# Nanobody edits against a Chloroflexota response regulator

The starting design is a nanobody (VHH) that sits against helices and a strand of a response regulator transcription factor from Chloroflexota. Both chains are numbered sequentially, without an antibody numbering scheme.

Target, possibly a single domain: MPATILIVEDHDVVRKSLREWLGAVFPSFDLVEAATGEEAVTLARERPLRAVVMDIGLPQMSGIEATRRIKQAAPATEVVILTIHEGAAYRADATAAGASAYVPKRKMRALLVPTLTALLRTQEESCAAA

Starting binder: QVQLQESGGGLVQAGGSLRLSCAASGTIFSINFMGWYRQAPGKEREFVATIIRNGYTYYADSVKGRFTISRDNAKNTVYLQMNSLKPEDTAVYYCAVYRTGPRTFFITDEYWGQGTQVTVSS

Structure prediction before any mutation:
Amino acid sequence: MPATILIVEDHDVVRKSLREWLGAVFPSFDLVEAATGEEAVTLARERPLRAVVMDIGLPQMSGIEATRRIKQAAPATEVVILTIHEGAAYRADATAAGASAYVPKRKMRALLVPTLTALLRTQEESCAAA
Amino acid sequence: QVQLQESGGGLVQAGGSLRLSCAASGTIFSINFMGWYRQAPGKEREFVATIIRNGYTYYADSVKGRFTISRDNAKNTVYLQMNSLKPEDTAVYYCAVYRTGPRTFFITDEYWGQGTQVTVSS
């Protein structure tokens, strides 16, 4: 069964573009979408997620709160925050919620894929060493 | 607080090779990502290749199989070996490095070189 990457973004065009891009880079992964933090938390509880790309600015539930709930329900799931916000307070909140990485959207083309790849390999290496 | 020193650009015929180097100095702890970008005249700067401290590499589709990125962690130097060069590879090539936290991938700072010209003649 292919592992799953969840993309959480409320903007339809942005979310579709991310899915197309990440699908091309990670063709062995199942790509799933959510438009809200509530949907993301529900999906994390219903099925194993290897990683989540999480926007902060979601309607109703913020991506920070969604991250916290996902990490409580599925601690092994890696969460990468992808956001326009670059302030230290946002990064501190993301850290406290259990995020694995924080990537500003303006750096997305250069840094999102290497970040995901590093996290996916790190968990694989930990498994192998056991 | 990080200074980047690039070298290796120049003029080469199509099918040829060049090797770019970029040495990082200054407050270089926690530099996790090092990479290369390029900008052709009148075009947006585009990603070329990235290498992570643990050795993992990632390439733009346009250069995959022809370019190889590597790093020497002891020298904090990143290299770009460019083989089978094409006229469309002509651009100013920029080195970039990114600081992260020690155990996370929270990007805190980015630093850029001045660029080096690569010209591939047909």
């Amino acid at each position: 069964m292919p592992a799953t990457i969840l993309i959480v973004e409320d903007h339809d065009v942005v979310r579709k573009s991310l899915r197309e891009w990440l699908g091309a880079v990670f063709p062995s992964f199942d790509l799933v979408e959510a438009a809200t933090g509530e949907e993301a938390v529900t999906l994390a509880r219903e099925r194993p997620l290897r990683a989540v790309v999480m926007d902060i600015g979601l309607p109703q539930m913020s991506g920070i709160e969604a991250t916290r709930r996902i990490k409580q329900a599925a601690p092994a799931t890696e969460v990468v925050i992808l956001t326009i916000h670059e302030g230290a307070a946002y990064r501190a909140d993301a850290t406290a919620a259990g995020a694995s990485a924080y990537v500003p959207k303006r750096k997305m083309r250069a840094l999102l894929v290497p970040t995901l790849t590093a996290l996916l390999r790190t968990q694989e290496e930990s498994c192998a060493a056991a | 607080q990080v200074q980047l020193q690039e070298s290796g650009g120049g003029l080469v015929q199509a099918g040829g090779s060049l090797r770019l180097s970029c040495a990082a100095s200054g407050t270089i702890f926690s530099i996790n990502f090092m990479g290369w970008y390029r900008q052709a005249p009148g075009k947006e700067r585009e990603f070329v290749a990235t290498i992570i401290r643990n050795g993992y590499t990632y390439y733009a589709d346009s250069v995959k199989g022809r370019f190889t990125i590597s790093r020497d962690n002891a020298k904090n130097t990143v290299y770009l070996q460019m083989n089978s060069l094409k006229p469309e590879d002509t651009a100013v090539y920029y080195c970039a490095v990114y600081r992260t936290g020690p155990r996370t991938f929270f990007i805190t700072d980015e630093y850029w070189g001045q660029g080096t010209q690569v010209t591939v003649s047909s």

Every complex here is modeled, and every binding outcome is a prediction rather than a measurement.

The binder's CDR1, CDR2 and framework cover the target helix running through Ala110, Leu111 and Pro114. In CDR3, Phe105 pairs its backbone with target Ser100 and Tyr102, Phe106 lies beside that strand, and Glu110 forms salt bridges with target Arg106 and Lys107. Each mutant is built on and compared with the baseline, the best design so far, initially this one.

## 1. T104N, F105V, I107D

These CDR3 edits are expected to hurt greatly, and no reliable pose emerges. Valine is probably too small to replace Phe105 against target Ala101, Thr115, Ala118 and Leu119, while Asp107 brings charge where isoleucine touched target Leu111.

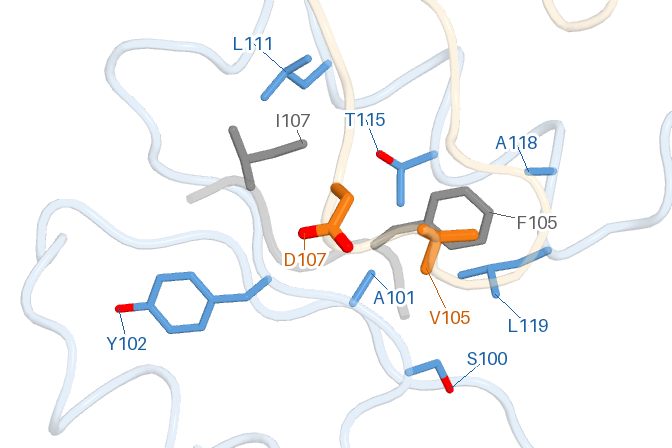
F105V and I107D near target Ala101, Leu111 and Leu119, with old side chains gray, new ones orange and target residues blue. Each close-up shows one of several predicted models, with close polar atoms joined by dashes; the description keeps to bonds found in a majority of the models.

## 2. F33V, Y98W

This CDR1 and CDR3 mutant is inferior by the score. Val33 keeps target Pro114 but loses Leu111 and Thr115, and Trp98 trades target Lys107 for Pro114. The pose shifts, breaking Phe105's backbone bond to target Ser100.

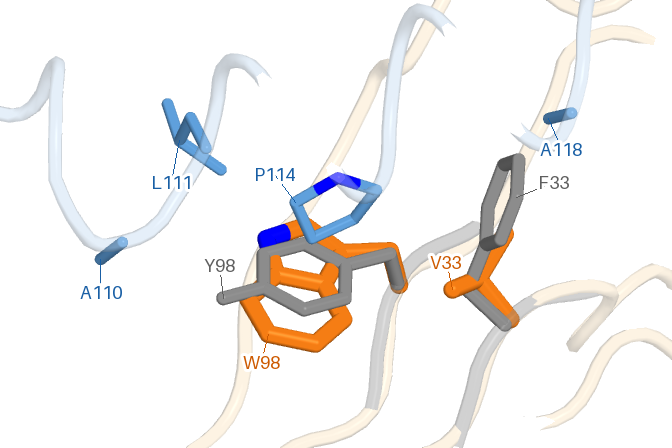
Y98W and F33V near target Leu111 and Pro114, with the old binder laid onto the new pose.

## 3. T50K, I52Y, Y56L

Together, these CDR2 edits are predicted to hurt badly. The model finds no trustworthy placement. Binder Thr50 and Ile52 lay by target Pro114, where larger side chains may not fit.

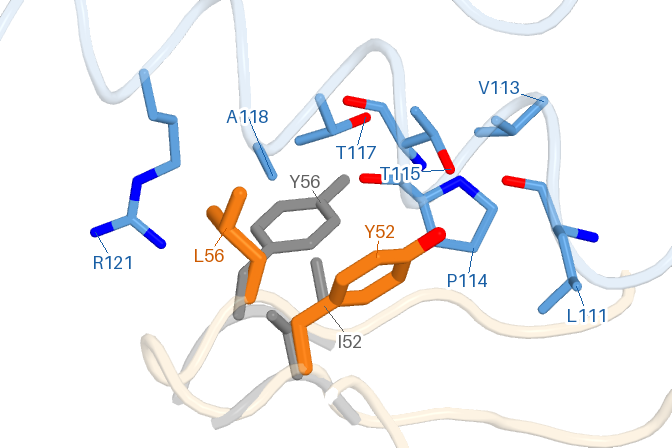
I52Y and Y56L near target Pro114, Thr117 and Arg121, with the mutant laid onto the earlier pose.

## 4. Y58L, Y98V, F105V

By the score, this mutant is far inferior, and its pose is uncertain. Aliphatic side chains replace the rings that covered target Val113 and Pro114, Lys107 and Leu111, and the Ala101 patch, plausibly giving up too much surface.

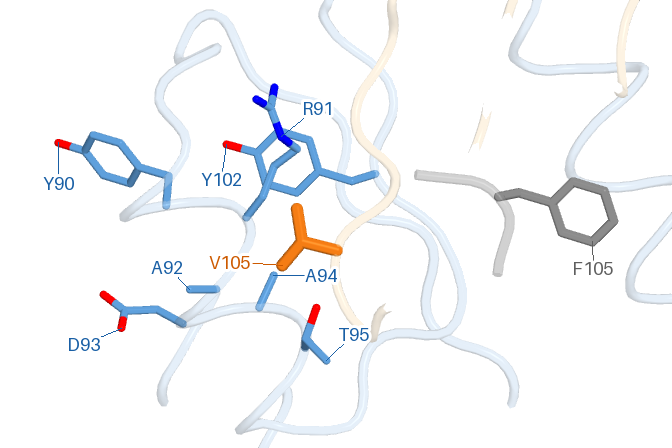
F105V with target Tyr90 through Thr95 and Tyr102, the mutant laid onto the earlier pose.

## 5. F33E, F105L, F106L

The combination is expected to hurt severely, with no dependable pose. Glu33 puts a charge where a ring met target Leu111 and Pro114, a likely mismatch, and both CDR3 rings disappear too.

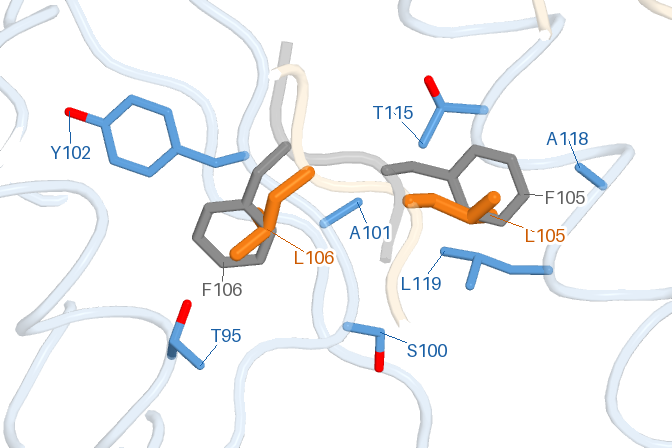
F106L and F105L near target Ser100, Ala101 and Tyr102.

## 6. F33V, T50A, Y58F

This mutant is far inferior by the score and cannot be placed with confidence. All three edits trim side chains that touched target Pro114, which may weaken the hold on that helix.

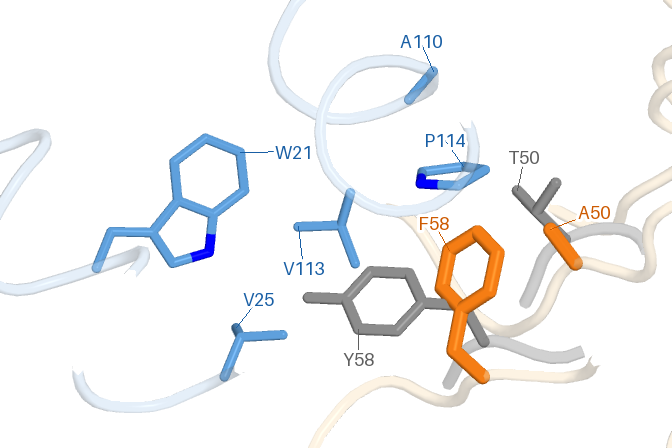
Y58F and T50A near target Ala110, Val113 and Pro114.

## 7. F33Y, Y56F, F106I

The mutant is superior by the score and becomes the baseline. Tyr33 still lies against target Leu111 and adds a hydrogen bond to Thr115, pairing hydroxyl with hydroxyl. Phe56 moves from target Arg121 toward Val113 and Pro114. Ile106 reaches target Thr95, while binder Ile107 exchanges its contact with target Leu111 for a backbone hydrogen bond to Arg91. No edit can be credited alone.

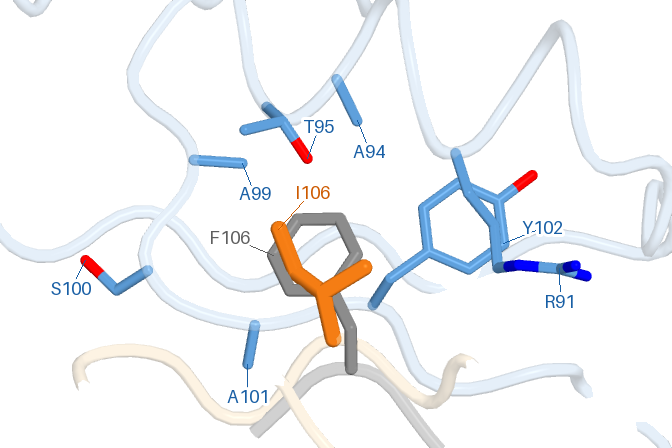
F106I among target Arg91, Thr95, Ala101 and Tyr102.

## 8. Y33F, F56I, Y98K

These edits are expected to hurt substantially. Phe33 cannot hydrogen-bond to target Thr115, and Ile56 swaps target Val113 for Ala118. Lys98 sits near target Lys107, probably repelling it, and binder Glu110 loses its salt bridge to target Arg106.

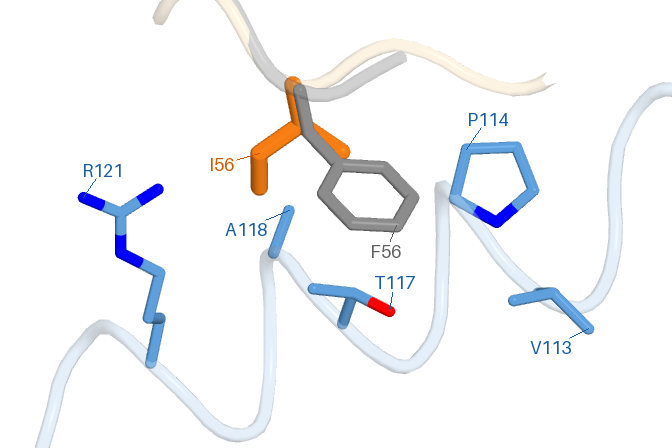
F56I near target Val113, Pro114, Thr117 and Ala118.

## 9. S30N, G101E

This pair is expected to help and joins the baseline. In CDR3, Glu101 rests against target Thr95 and hydrogen-bonds to it, where glycine made no lasting contact. CDR1 position 30 has no stable contact before or after, so Glu101 is the likelier contributor.

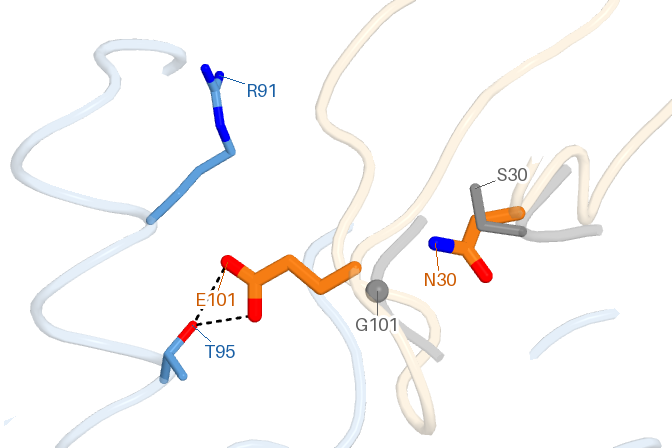
G101E and S30N, with target Arg91 and Thr95.

## 10. N30S, Y33F, E101A

By the score, the result is much inferior. Phe33 keeps target Leu111 but drops the Thr115 hydrogen bond, and binder Ala101 loses target Thr95. Both polar contacts may matter, though this mutant cannot separate them.

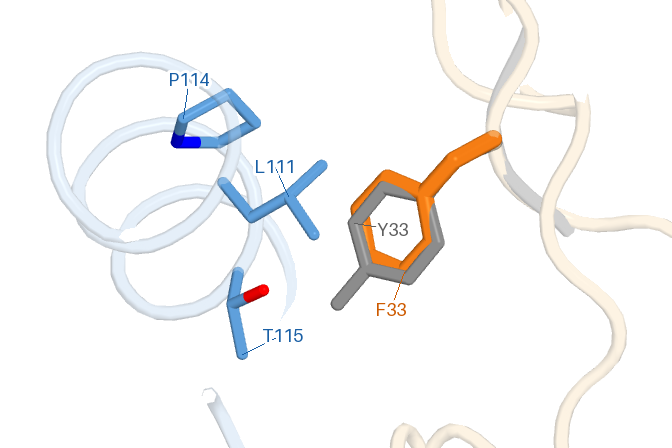
Y33F beside target Leu111, Pro114 and Thr115.

## 11. E101D, F105L

These conservative edits are predicted to hurt. Asp101 appears too short to reach target Thr95. Leu105 loses target Ala118 and the backbone bond to Tyr102. A new hydrogen bond from binder Tyr58 to target Trp21 does not compensate.

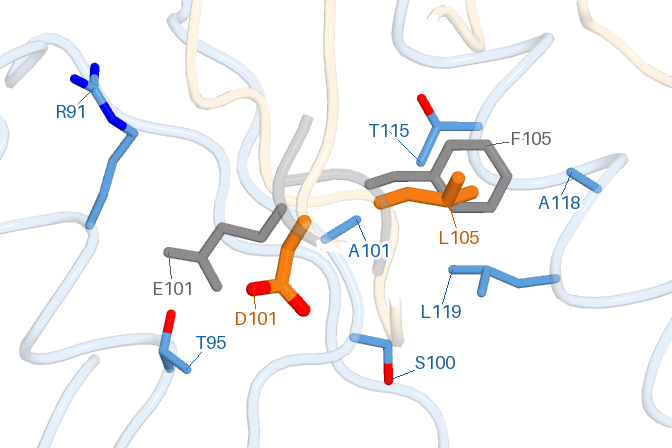
F105L and E101D near target Thr95, Ser100 and Ala118.

## 12. N54D, T108P

The mutant is far inferior by the score. Asp54 in CDR2 gains a salt bridge with target Arg121, but binder Glu101 leaves target Thr95 and Phe105 loses its backbone bond to target Tyr102. Pro108, which only grazes target Arg91, may distort CDR3.

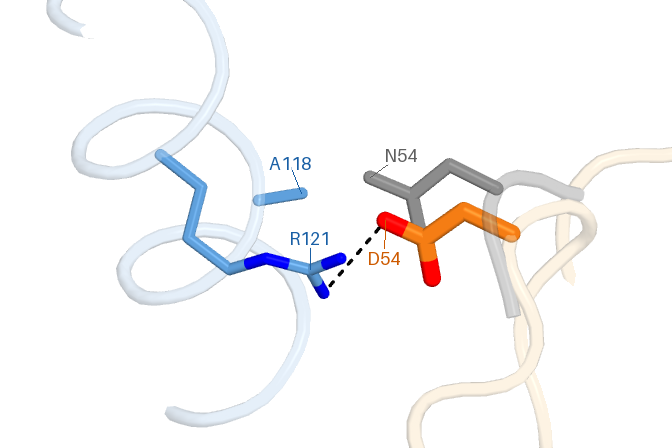
N54D near target Ala118 and Arg121.

## 13. T50N, T104V, I107V

A large loss is expected: these edits hurt in the prediction. Asn50 retains the baseline's hydrogen bond to the backbone of target Ala110, and Val104 stays peripheral. Val107 loses the backbone bond to target Arg91, and Glu101 packs less against target Thr95. These modest changes do not fully explain the drop.

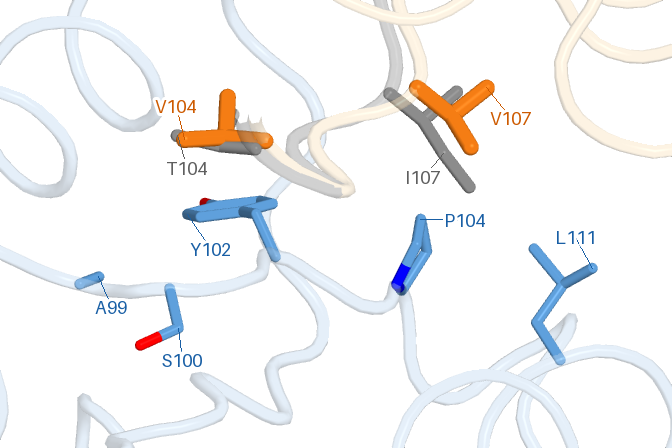
I107V and T104V near target Ser100, Tyr102 and Leu111.

## 14. I106M, T108Y

This CDR3 pair is inferior by the score. Tyr108 leans on target Arg91, but Met106 trades target Thr95 for Ala94, and Glu101 stops packing on Thr95. Looser coverage of that threonine may be the cost.

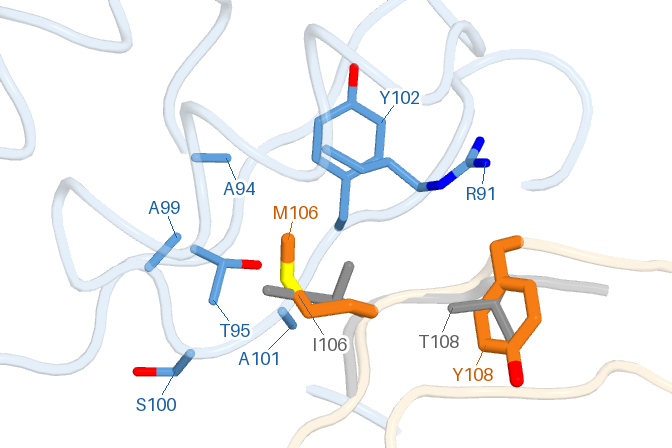
I106M and T108Y near target Arg91, Ala94 and Thr95.

## 15. I28T, F56I, T57A

These edits are expected to help, and all three are carried forward. Ile56 keeps target Pro114 and Thr117 and adds Ala118 and Arg121, suggesting that a branched side chain fits this helix face. Binder Thr28 and Ala57 make no persistent contact. F56I also appeared in mutant 8, whose loss therefore probably came from its other edits.

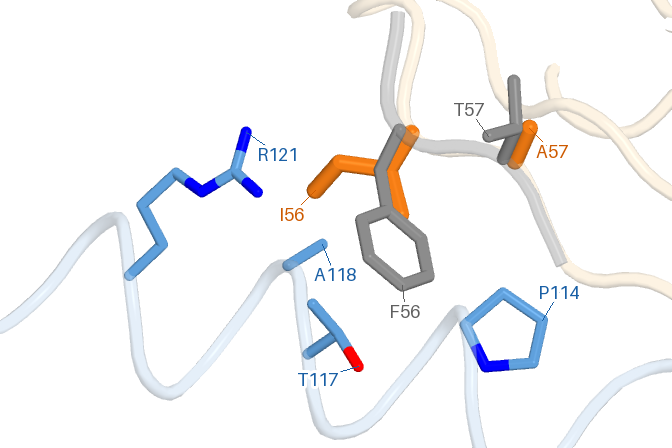
F56I and T57A near target Pro114, Thr117, Ala118 and Arg121.

## 16. Y58W, T104D, F105W

The score marks this mutant as far inferior. Trp58 adds target Val25, Ala110 and a hydrogen bond to the Arg109 backbone, Trp105 keeps phenylalanine's contacts, and Asp104 stays marginal. However, binder Glu101 loses target Thr95 and Ile106 loses target Ala99, so added bulk or charge may displace CDR3.

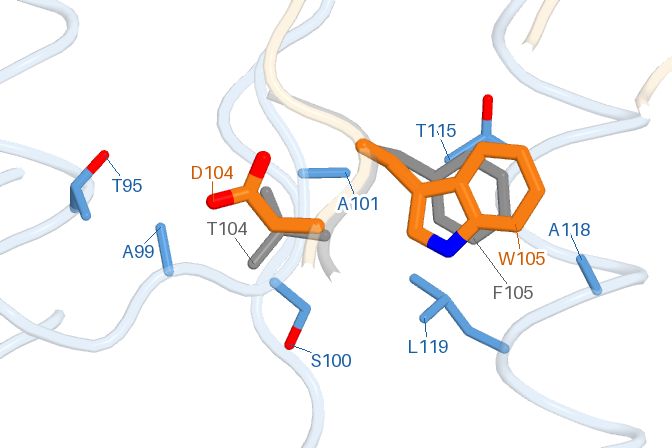
F105W and T104D near target Thr95, Ser100 and Leu119.

## 17. N54R, I56W, F105N

This set is predicted to hurt heavily. Arg54 forms a salt bridge with target Glu125, but Trp56 gives up target Pro114 and Ala118. Small, polar Asn105 loses the backbone pairing and hydrophobic packing, and binder Glu101 leaves target Thr95.

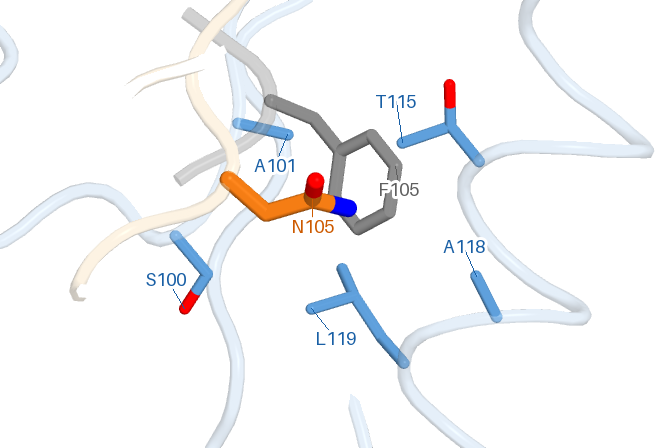
F105N near target Ser100, Ala101, Thr115 and Leu119.

## What the predictions favor

Mutant 15 is the best design, far superior to the start by the score, with a confidently modeled interface. It carries I28T, S30N, F33Y, Y56I, T57A, G101E and F106I.

Final binder: QVQLQESGGGLVQAGGSLRLSCAASGTTFNINYMGWYRQAPGKEREFVATIIRNGIAYYADSVKGRFTISRDNAKNTVYLQMNSLKPEDTAVYYCAVYRTEPRTFIITDEYWGQGTQVTVSS

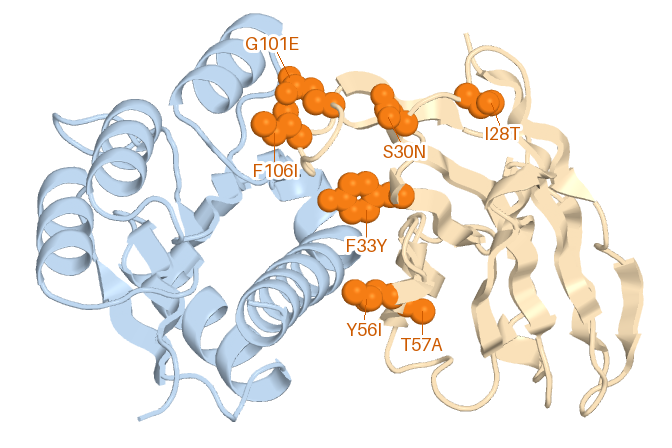
The final complex, with the target pale blue, the binder pale orange and side chains that differ from the start as orange spheres.

Along the target's Ala110 to Arg121 helix, the predictions favor a ring with a hydroxyl at binder position 33, a branched hydrophobe at 56, and the original Thr50, Tyr58 and Tyr98. Framework Tyr37 and Phe47 cover target Ala110.

In CDR3, they favor Phe105 for hydrophobic packing and backbone pairing with the target strand, with Ile106 and a full-length glutamate at 101 meeting target Thr95. Binder Glu110 complements target Arg106 and Lys107.

Avoid positive charge beside target Lys107, stripping rings from positions 33 and 105, and edits that pull CDR3 off target Thr95. New peripheral salt bridges do not offset such losses in these models. Because edits always come in groups, each single-position preference remains an inference.